Engineer: How does a small helical binder hold a surface where greasy side chains lie among charged ones, many of them on loops? The target is a Mov34/MPN/PAD-1 family protein from Gammaproteobacteria, and the starting point is a 66-residue minibinder.

Target sequence: MDAITPENLKTMFEHGVRQYPQECCGMLFSNGGVHQATNIQQQLHEQNPEVYERGADMGYAFSISDIKLLANSFETPNPAVVIYHSHPDVGAYFSEEDKSKALFCGEPVYPVSYLVLDIRKGAPFGAKLFHFFDSDFHCTETFDEEGRRVNQLRTMST

Starting binder: RIPLNYEPDDILDYMERKLRAGATNLKEQIEEFRRQIERADPGKQKPLRELADELEELEERWRRRQ

Backbone model:
Amino acid sequence: MDAITPENLKTMFEHGVRQYPQECCGMLFSNGGVHQATNIQQQLHEQNPEVYERGADMGYAFSISDIKLLANSFETPNPAVVIYHSHPDVGAYFSEEDKSKALFCGEPVYPVSYLVLDIRKGAPFGAKLFHFFDSDFHCTETFDEEGRRVNQLRTMST
Amino acid sequence: RIPLNYEPDDILDYMERKLRAGATNLKEQIEEFRRQIERADPGKQKPLRELADELEELEERWRRRQ
């Protein structure tokens, strides 16, 4: 993913640190621009806990205006290419909750990759990029806490 | 039970994009979605059925314009 750079990944990490211990969320556009969204999961949980069982410490949700920004971008020369969110204190993995949010009847809702930020005790520990192919999400790239791609030799050993 | 965590507005926008792109399998998708709702947590079923109804109305409105 050429759109992810050390500079914009630092911006996303800083967003995750500011929201810790809650999840942050946002999107990265093809030109490298970052939109730092407001995570409305806590409000949804408080308004309807039977539907939204998780608070913002364990989930994320975009506002309606951010959903429209995301969806409209695909008709422009600068579409969203990544949706990102942070995992406070649990590591960068793509959970069953994350997959359930990203798919409708087994198909990706958005034509994007998902970047999961590993934020522990208020500090970045790295990130992993997930992409849908072969009927599931797979980790395609790993980044360290400074936003640099992890050496392929170490990545291949896992 | 199946976790169904997507937001209704995400799915409505997704359906509009598929309709604009000429997709023809949307009734089958909506029927599959209704089957999944019956396996969802009970507290989610009513709002998910309402979403399924909205998706059917959107698909039908789109087809009438053709």

Analyst: It has to cover nonpolar groups, such as the target's Ile67, Phe104 and Val109, without stranding polar neighbours such as Glu97, Lys101 and Glu107. Every structure and binding effect here comes from a prediction model, not from laboratory measurement.

Engineer: What does Gln45Arg do in the binder's third helix?

Analyst: Predicted binding is unchanged. Neither glutamine nor arginine keeps up a contact with the target, so the added charge apparently has nothing to act on. The starting design remains the current lead.

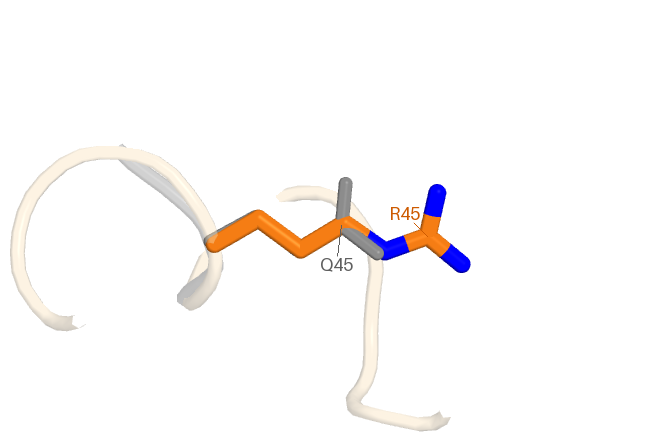
Gln45Arg, with no target residue near enough to draw; close-ups show the old side chain in gray, the new one in orange and target residues in blue. Only one of the repeated predictions is pictured each time, with dashes for its possible hydrogen bonds; the discussion ignores those that don't recur across predictions.

Engineer: And Tyr14Leu, in the first helix?

Analyst: That mutant underperforms badly in silico and is dropped. Tyr14 rests its ring against the target's Phe104 and Val109 while hydrogen bonding to Glu107. Leucine has neither the broad ring nor the hydroxyl, which may be the trouble, though the model cannot place this mutant reliably enough to show its contacts.

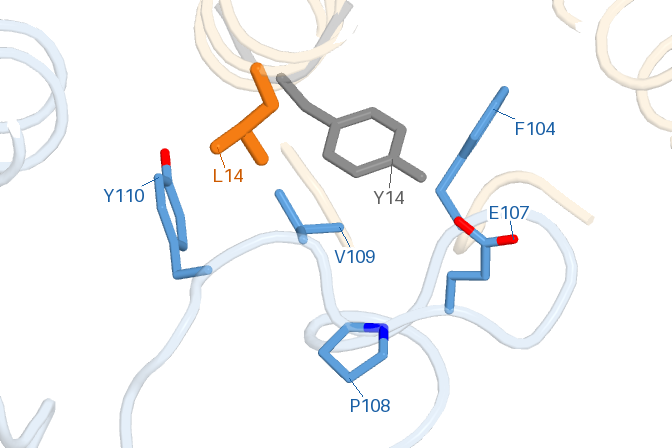
Tyr14Leu laid onto the earlier design's pose, with target Phe104, Glu107 and Val109.

Engineer: What about Glu7Gln, in the binder's opening loop?

Analyst: Predicted binding is greatly improved, and this becomes the current lead. Glu7 lies against the target's Tyr52 and hydrogen bonds to it. Gln7 instead settles against target Ala61 and Ile67 and hydrogen bonds to the backbone of Phe62, while binder Tyr6 gains a bond to the backbone of target Leu103. A neutral amide is probably easier to tuck among nonpolar groups than a carboxylate, and it can donate hydrogen bonds as well as accept them.

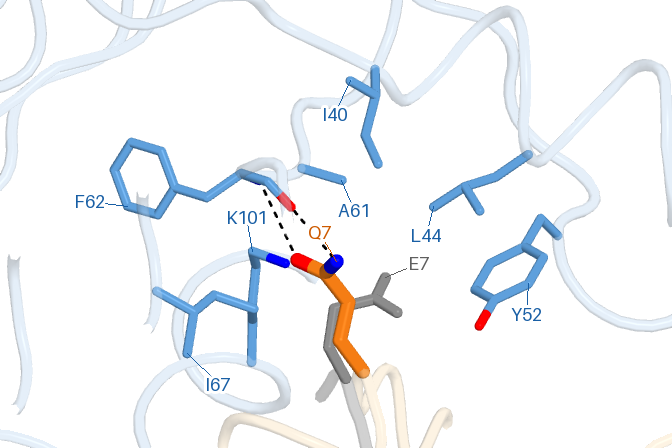
Glu7Gln, with target Tyr52, Ala61, Phe62 and Ile67.

Engineer: How does Ile11Val fare in the first helix?

Analyst: It underperforms in silico, so isoleucine stays. Ile11 touches both Phe104 and Val109 of the target, whereas valine reaches only Phe104, and binder Asp10 loses contact with target Ile67. Being one carbon smaller, valine may leave this nonpolar patch underfilled.

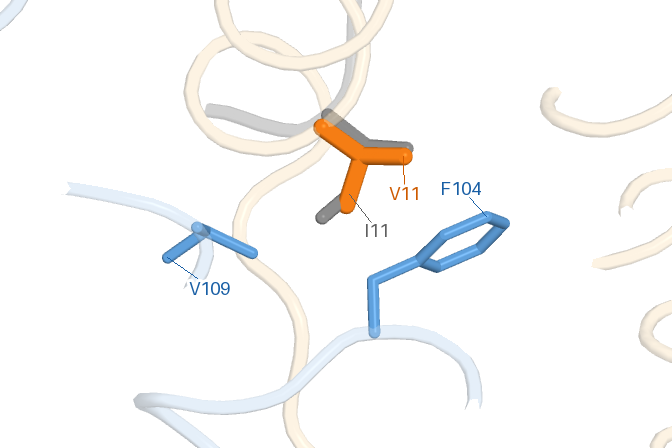
Ile11Val, with target Phe104 and Val109.

Engineer: Further along that helix, what comes of Lys18Ile?

Analyst: Predicted binding is sharply reduced, and the substitution is discarded. Lys18 forms a salt bridge with the target's Glu107, which isoleucine cannot do. Losing that pairing is a plausible cause, but the mutant has no trustworthy modelled placement to confirm it.

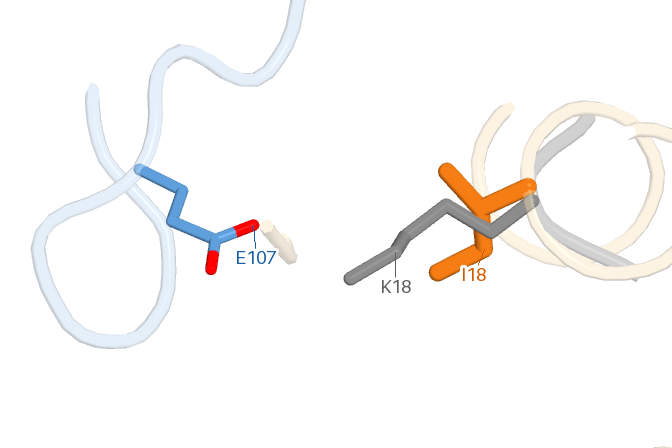
Lys18Ile laid onto the earlier design's pose, with target Glu107.

Engineer: Back in the opening loop, what does Gln7Leu give?

Analyst: A large reduction in predicted binding, so Gln7 is kept. Leucine sits against the target's Tyr52 and Ala61, but gives up the Ile67 contact and the hydrogen bond to the Phe62 backbone. Taken with the glutamate result, this suggests that removing the charge is not enough: the position seems to need a neutral group that can still hydrogen bond.

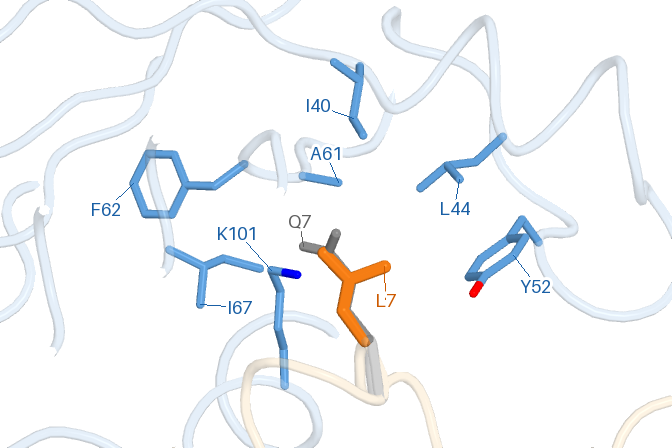
Gln7Leu, with target Tyr52, Ala61, Phe62 and Ile67.

Engineer: And Lys44Ile, in the third helix?

Analyst: This mutant underperforms the current lead by a wide margin in silico and is set aside. Lys44 only grazes the target's Glu50 and Val51. With isoleucine the binder adopts a different pose, in which that residue brushes target Ile67, Val109 and Tyr110. Such faint contacts do not explain so large an effect.

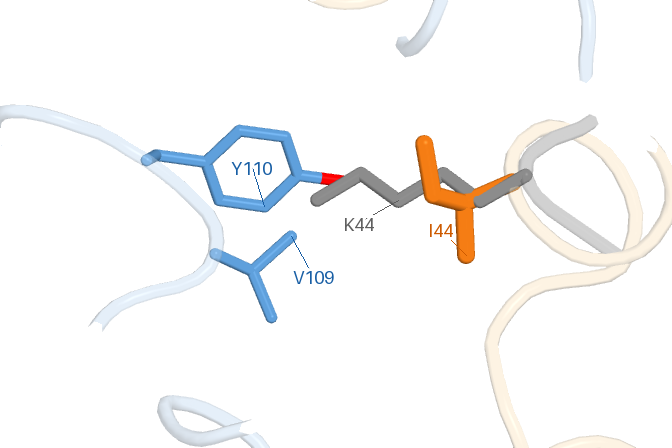
Lys44Ile with the old binder laid onto the new pose, beside target Val109 and Tyr110.

Engineer: What happens with Arg20Gln, in the first helix?

Analyst: Predicted binding is essentially unchanged, and the current lead stands. Arginine's salt bridge with the target's Glu75 gives way to a glancing touch from glutamine, while binder Pro47 comes to rest against target Val51. That salt bridge appears dispensable, perhaps because exposed charges are already well served by water.

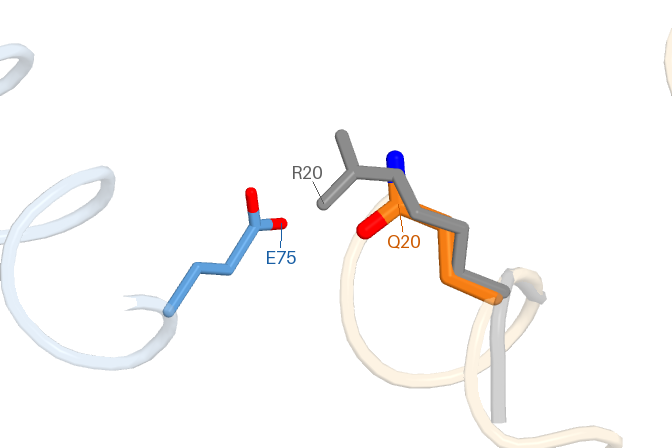
Arg20Gln, with target Glu75.

Engineer: What about Pro3Asn, near the binder's amino terminus?

Analyst: It outperforms the current lead in silico and takes its place. Proline simply leans on the target's Ser100, whereas asparagine hydrogen bonds to both Glu97 and Ser100. Binder Asn5 also gains contact with that serine. An amide likely suits this polar stretch of target helix better than proline, which has no hydrogen bond donor.

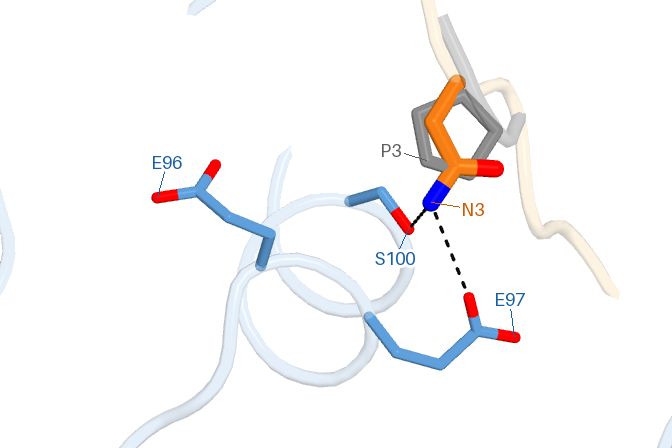
Pro3Asn, with target Glu96, Glu97 and Ser100.

Engineer: How does the binder respond to Asp10Glu together with Pro47Tyr?

Analyst: Predicted binding is improved, and both enter the current lead. In the first helix, Glu10 keeps aspartate's contacts with the target's Ile67 and Tyr110, including the hydrogen bond to Tyr110, and its longer chain adds a salt bridge with Lys101. In the third helix, Pro47 hardly reaches target Val51, while Tyr47 lies against Val51 and Tyr52 and hydrogen bonds to the latter. Binder Asn5 loses its contact with target Ser100. Either substitution could account for the gain, or both.

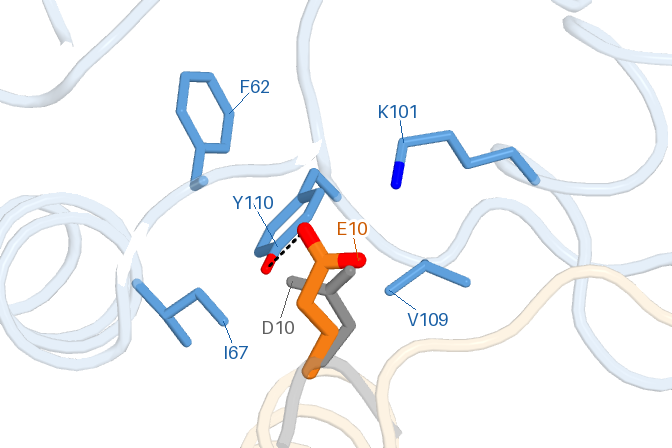
Asp10Glu, with target Ile67, Lys101 and Tyr110.

Engineer: And Pro8Lys combined with Asn25Asp?

Analyst: The pair leaves predicted binding unchanged and is not adopted. Pro8, in the first helix, skims the target's Tyr52, and Asn25, in a loop, skims its Glu107. Neither replacement holds a lasting contact, and binder Tyr47 no longer lies against target Tyr52. Both positions seem peripheral.

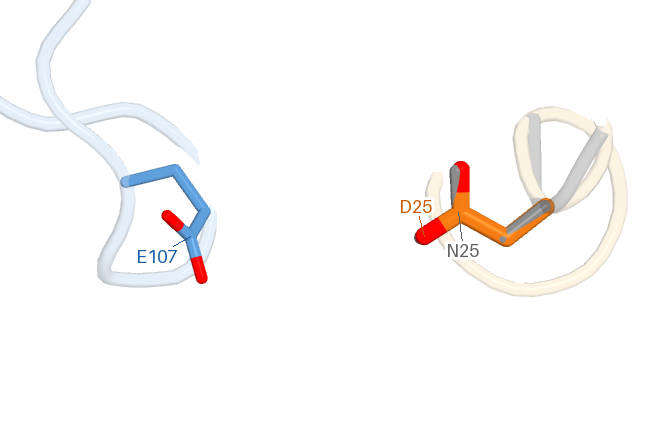
Asn25Asp, with target Glu107.

Engineer: What does Ile11Leu do?

Analyst: Predicted binding is about the same, so Ile11 remains. Leucine keeps the target's Phe104 but loses Val109. Binder Tyr6 gains contact with target Leu103, while Asn5 loosens against target Glu97, Tyr47 loosens against target Tyr52, and Gln7 drops a hydrogen bond it has by now formed with target Lys101. Valine also misses Val109, so that loss alone cannot explain its poorer showing. Leucine matches isoleucine in size, which suggests that bulk matters more.

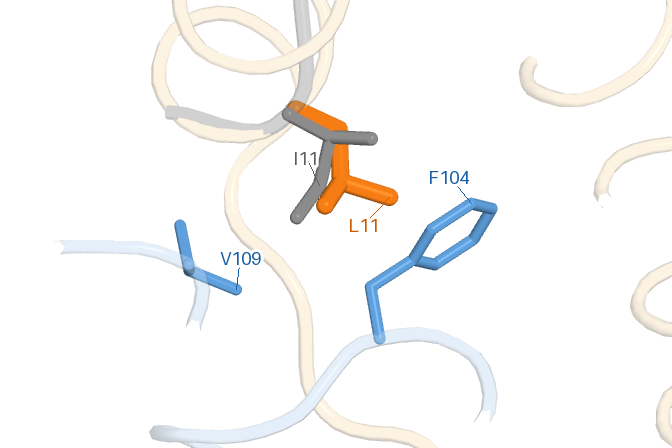
Ile11Leu, with target Phe104 and Val109.

Engineer: How about Asn5His, in the opening loop?

Analyst: Predicted binding is reduced, and Asn5 is retained. Both side chains touch the target's Glu97 and hydrogen bond to it. Binder Tyr47 slips off target Tyr52, but that also happens in mutants that hold level, so the contacts leave this result unexplained.

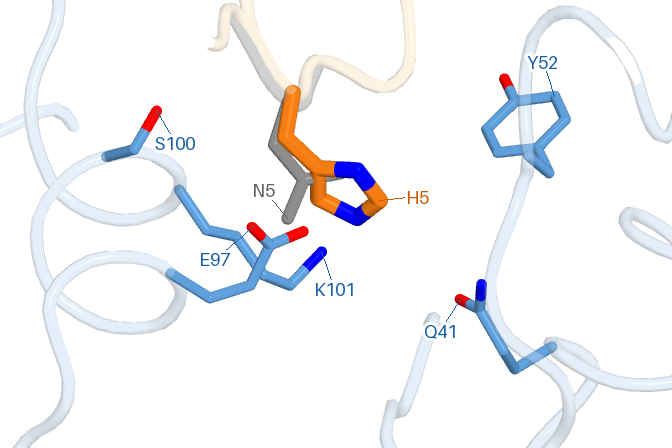
Asn5His, with target Glu97, Ser100 and Lys101.

Engineer: What is the effect of Ile11Val with Glu32Asp?

Analyst: The mutant strongly underperforms in silico, and neither substitution is kept. Valine again touches the target's Phe104 without reaching Val109. In the second helix, Glu32 rests against target Cys105, which the shorter aspartate scarcely meets. Valine alone is unfavorable in an earlier lead, and aspartate may add to the cost, but its share is not isolated.

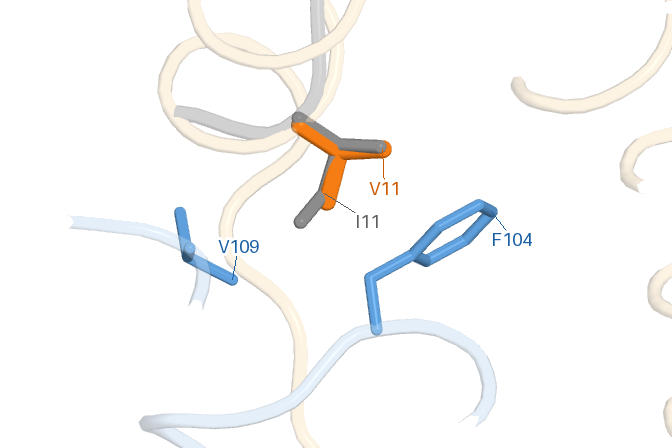
Ile11Val, with target Phe104 and Val109.

Engineer: And Asn3Pro with Glu10Asp, restoring the starting residues there?

Analyst: Predicted binding is greatly reduced, so Asn3 and Glu10 stay. Pro3 still touches the target's Ser100 but cannot hydrogen bond to Glu97. Asp10 keeps its contacts with target Ile67 and Tyr110 but forms no salt bridge to Lys101. Tyr47 evidently does not make up for the two losses. This fits a useful role for Glu10, although only position 3 has been varied alone.

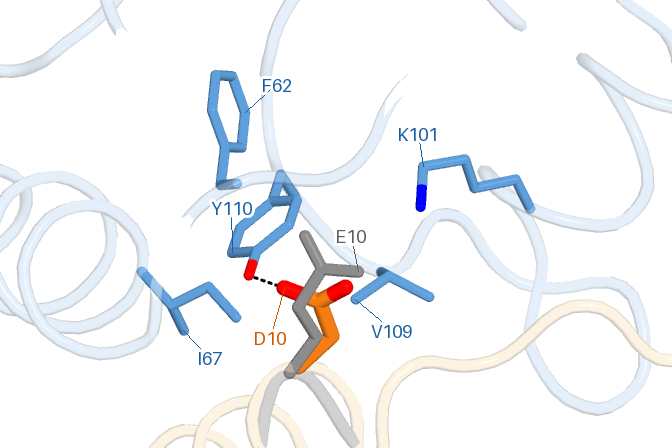
Glu10Asp, with target Ile67, Lys101 and Tyr110.

Engineer: What about Asp13Asn, in the first helix?

Analyst: There is no real change in predicted binding, and the current lead keeps Asp13. Both residues sit against the target's Ala71. Their shapes are similar, and alanine offers no charge to pair with, which probably makes them interchangeable.

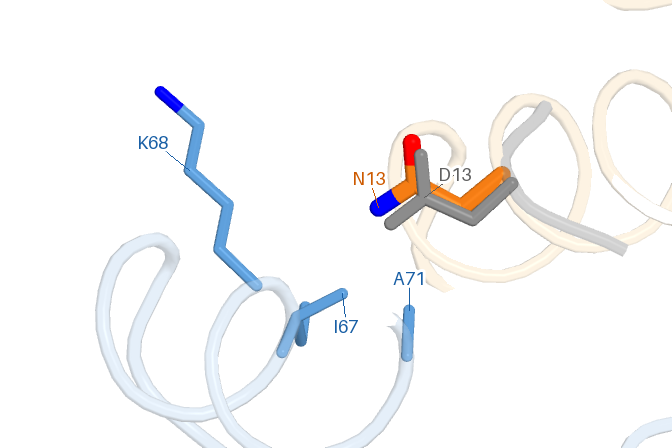
Asp13Asn, with target Ile67, Lys68 and Ala71.

Engineer: How do Phe33Leu and Gly43His fare together?

Analyst: They underperform in silico and are left out. In the second helix, Leu33 still meets the target's Phe104, as Phe33 does. In the third, Gly43 grazes target Glu50 and Val51, and His43 only Glu50. The opening loop changes more: Asn5 gains contact with target Ser100, but Tyr6 loses its bond to the target's Leu103 backbone, and Gln7 loses target Ala61 and Lys101. The cost may therefore be indirect, and it cannot be assigned to either substitution.

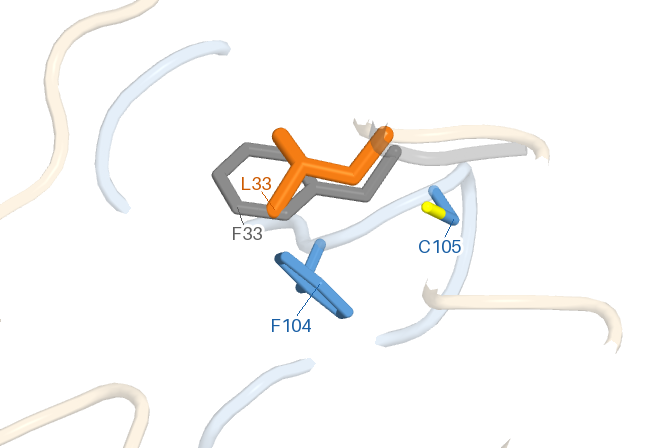
Phe33Leu, with target Phe104 and Cys105.

Engineer: And Asp41Glu with Tyr47His?

Analyst: Predicted binding is effectively unchanged, so the current lead holds. Asp41, in a loop, sits close to the like charge of the target's Glu53, which Glu41 only brushes. His47 keeps target Val51 but loses Tyr52, hydrogen bond included, and binder Lys44 gains contact with target Glu53. Eased repulsion might offset the lost contacts, or neither change may matter much.

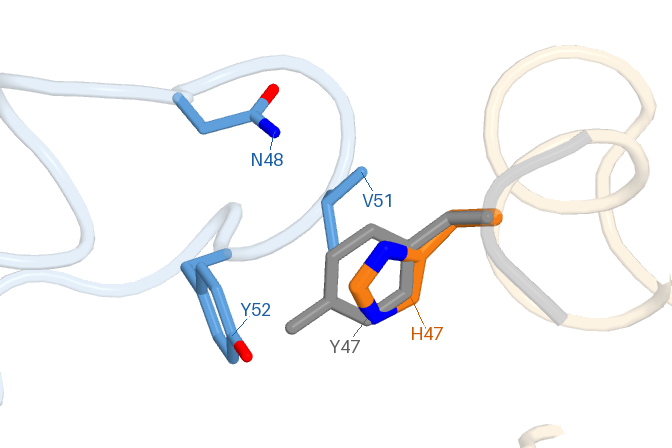
Tyr47His, with target Asn48, Val51 and Tyr52.

Engineer: Which design comes out best overall?

Analyst: The one carrying Pro3Asn, Glu7Gln, Asp10Glu and Pro47Tyr. It far outperforms the starting binder in silico, and its interface is modelled with confidence.

Final binder: RINLNYQPDEILDYMERKLRAGATNLKEQIEEFRRQIERADPGKQKYLRELADELEELEERWRRRQ

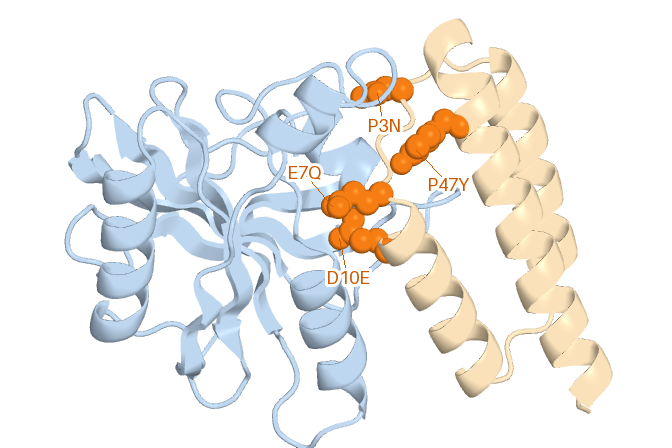
The whole final complex, with the target in pale blue, the binder in pale orange and the side chains that differ from the start as orange spheres.

Engineer: So what does this target want from a binder?

Analyst: The predictions favor nonpolar cover for the target's Phe104 and Val109, supplied by tyrosine at binder position 14 and an isoleucine-sized side chain at 11, with Phe33 also meeting Phe104. Around that patch they favor well-matched polar groups: glutamine at 7 for the target's Phe62 backbone, asparagines at 3 and 5 for its Glu97, and lysine at 18 for its Glu107. Glutamate at 10, reaching target Lys101, and tyrosine at 47, beside target Val51 and Tyr52, are supported as a pair.

Binder positions 8, 13, 20, 25 and 45 tolerate the substitutions tried. The predictions argue against shrinking position 11, putting glutamate at 7 or histidine at 5, and replacing Gln7 or Tyr14 with leucine or Lys18 or Lys44 with isoleucine. Even beside greasy target residues, the modelled interface seems to depend on keeping its hydrogen bonds and key charges.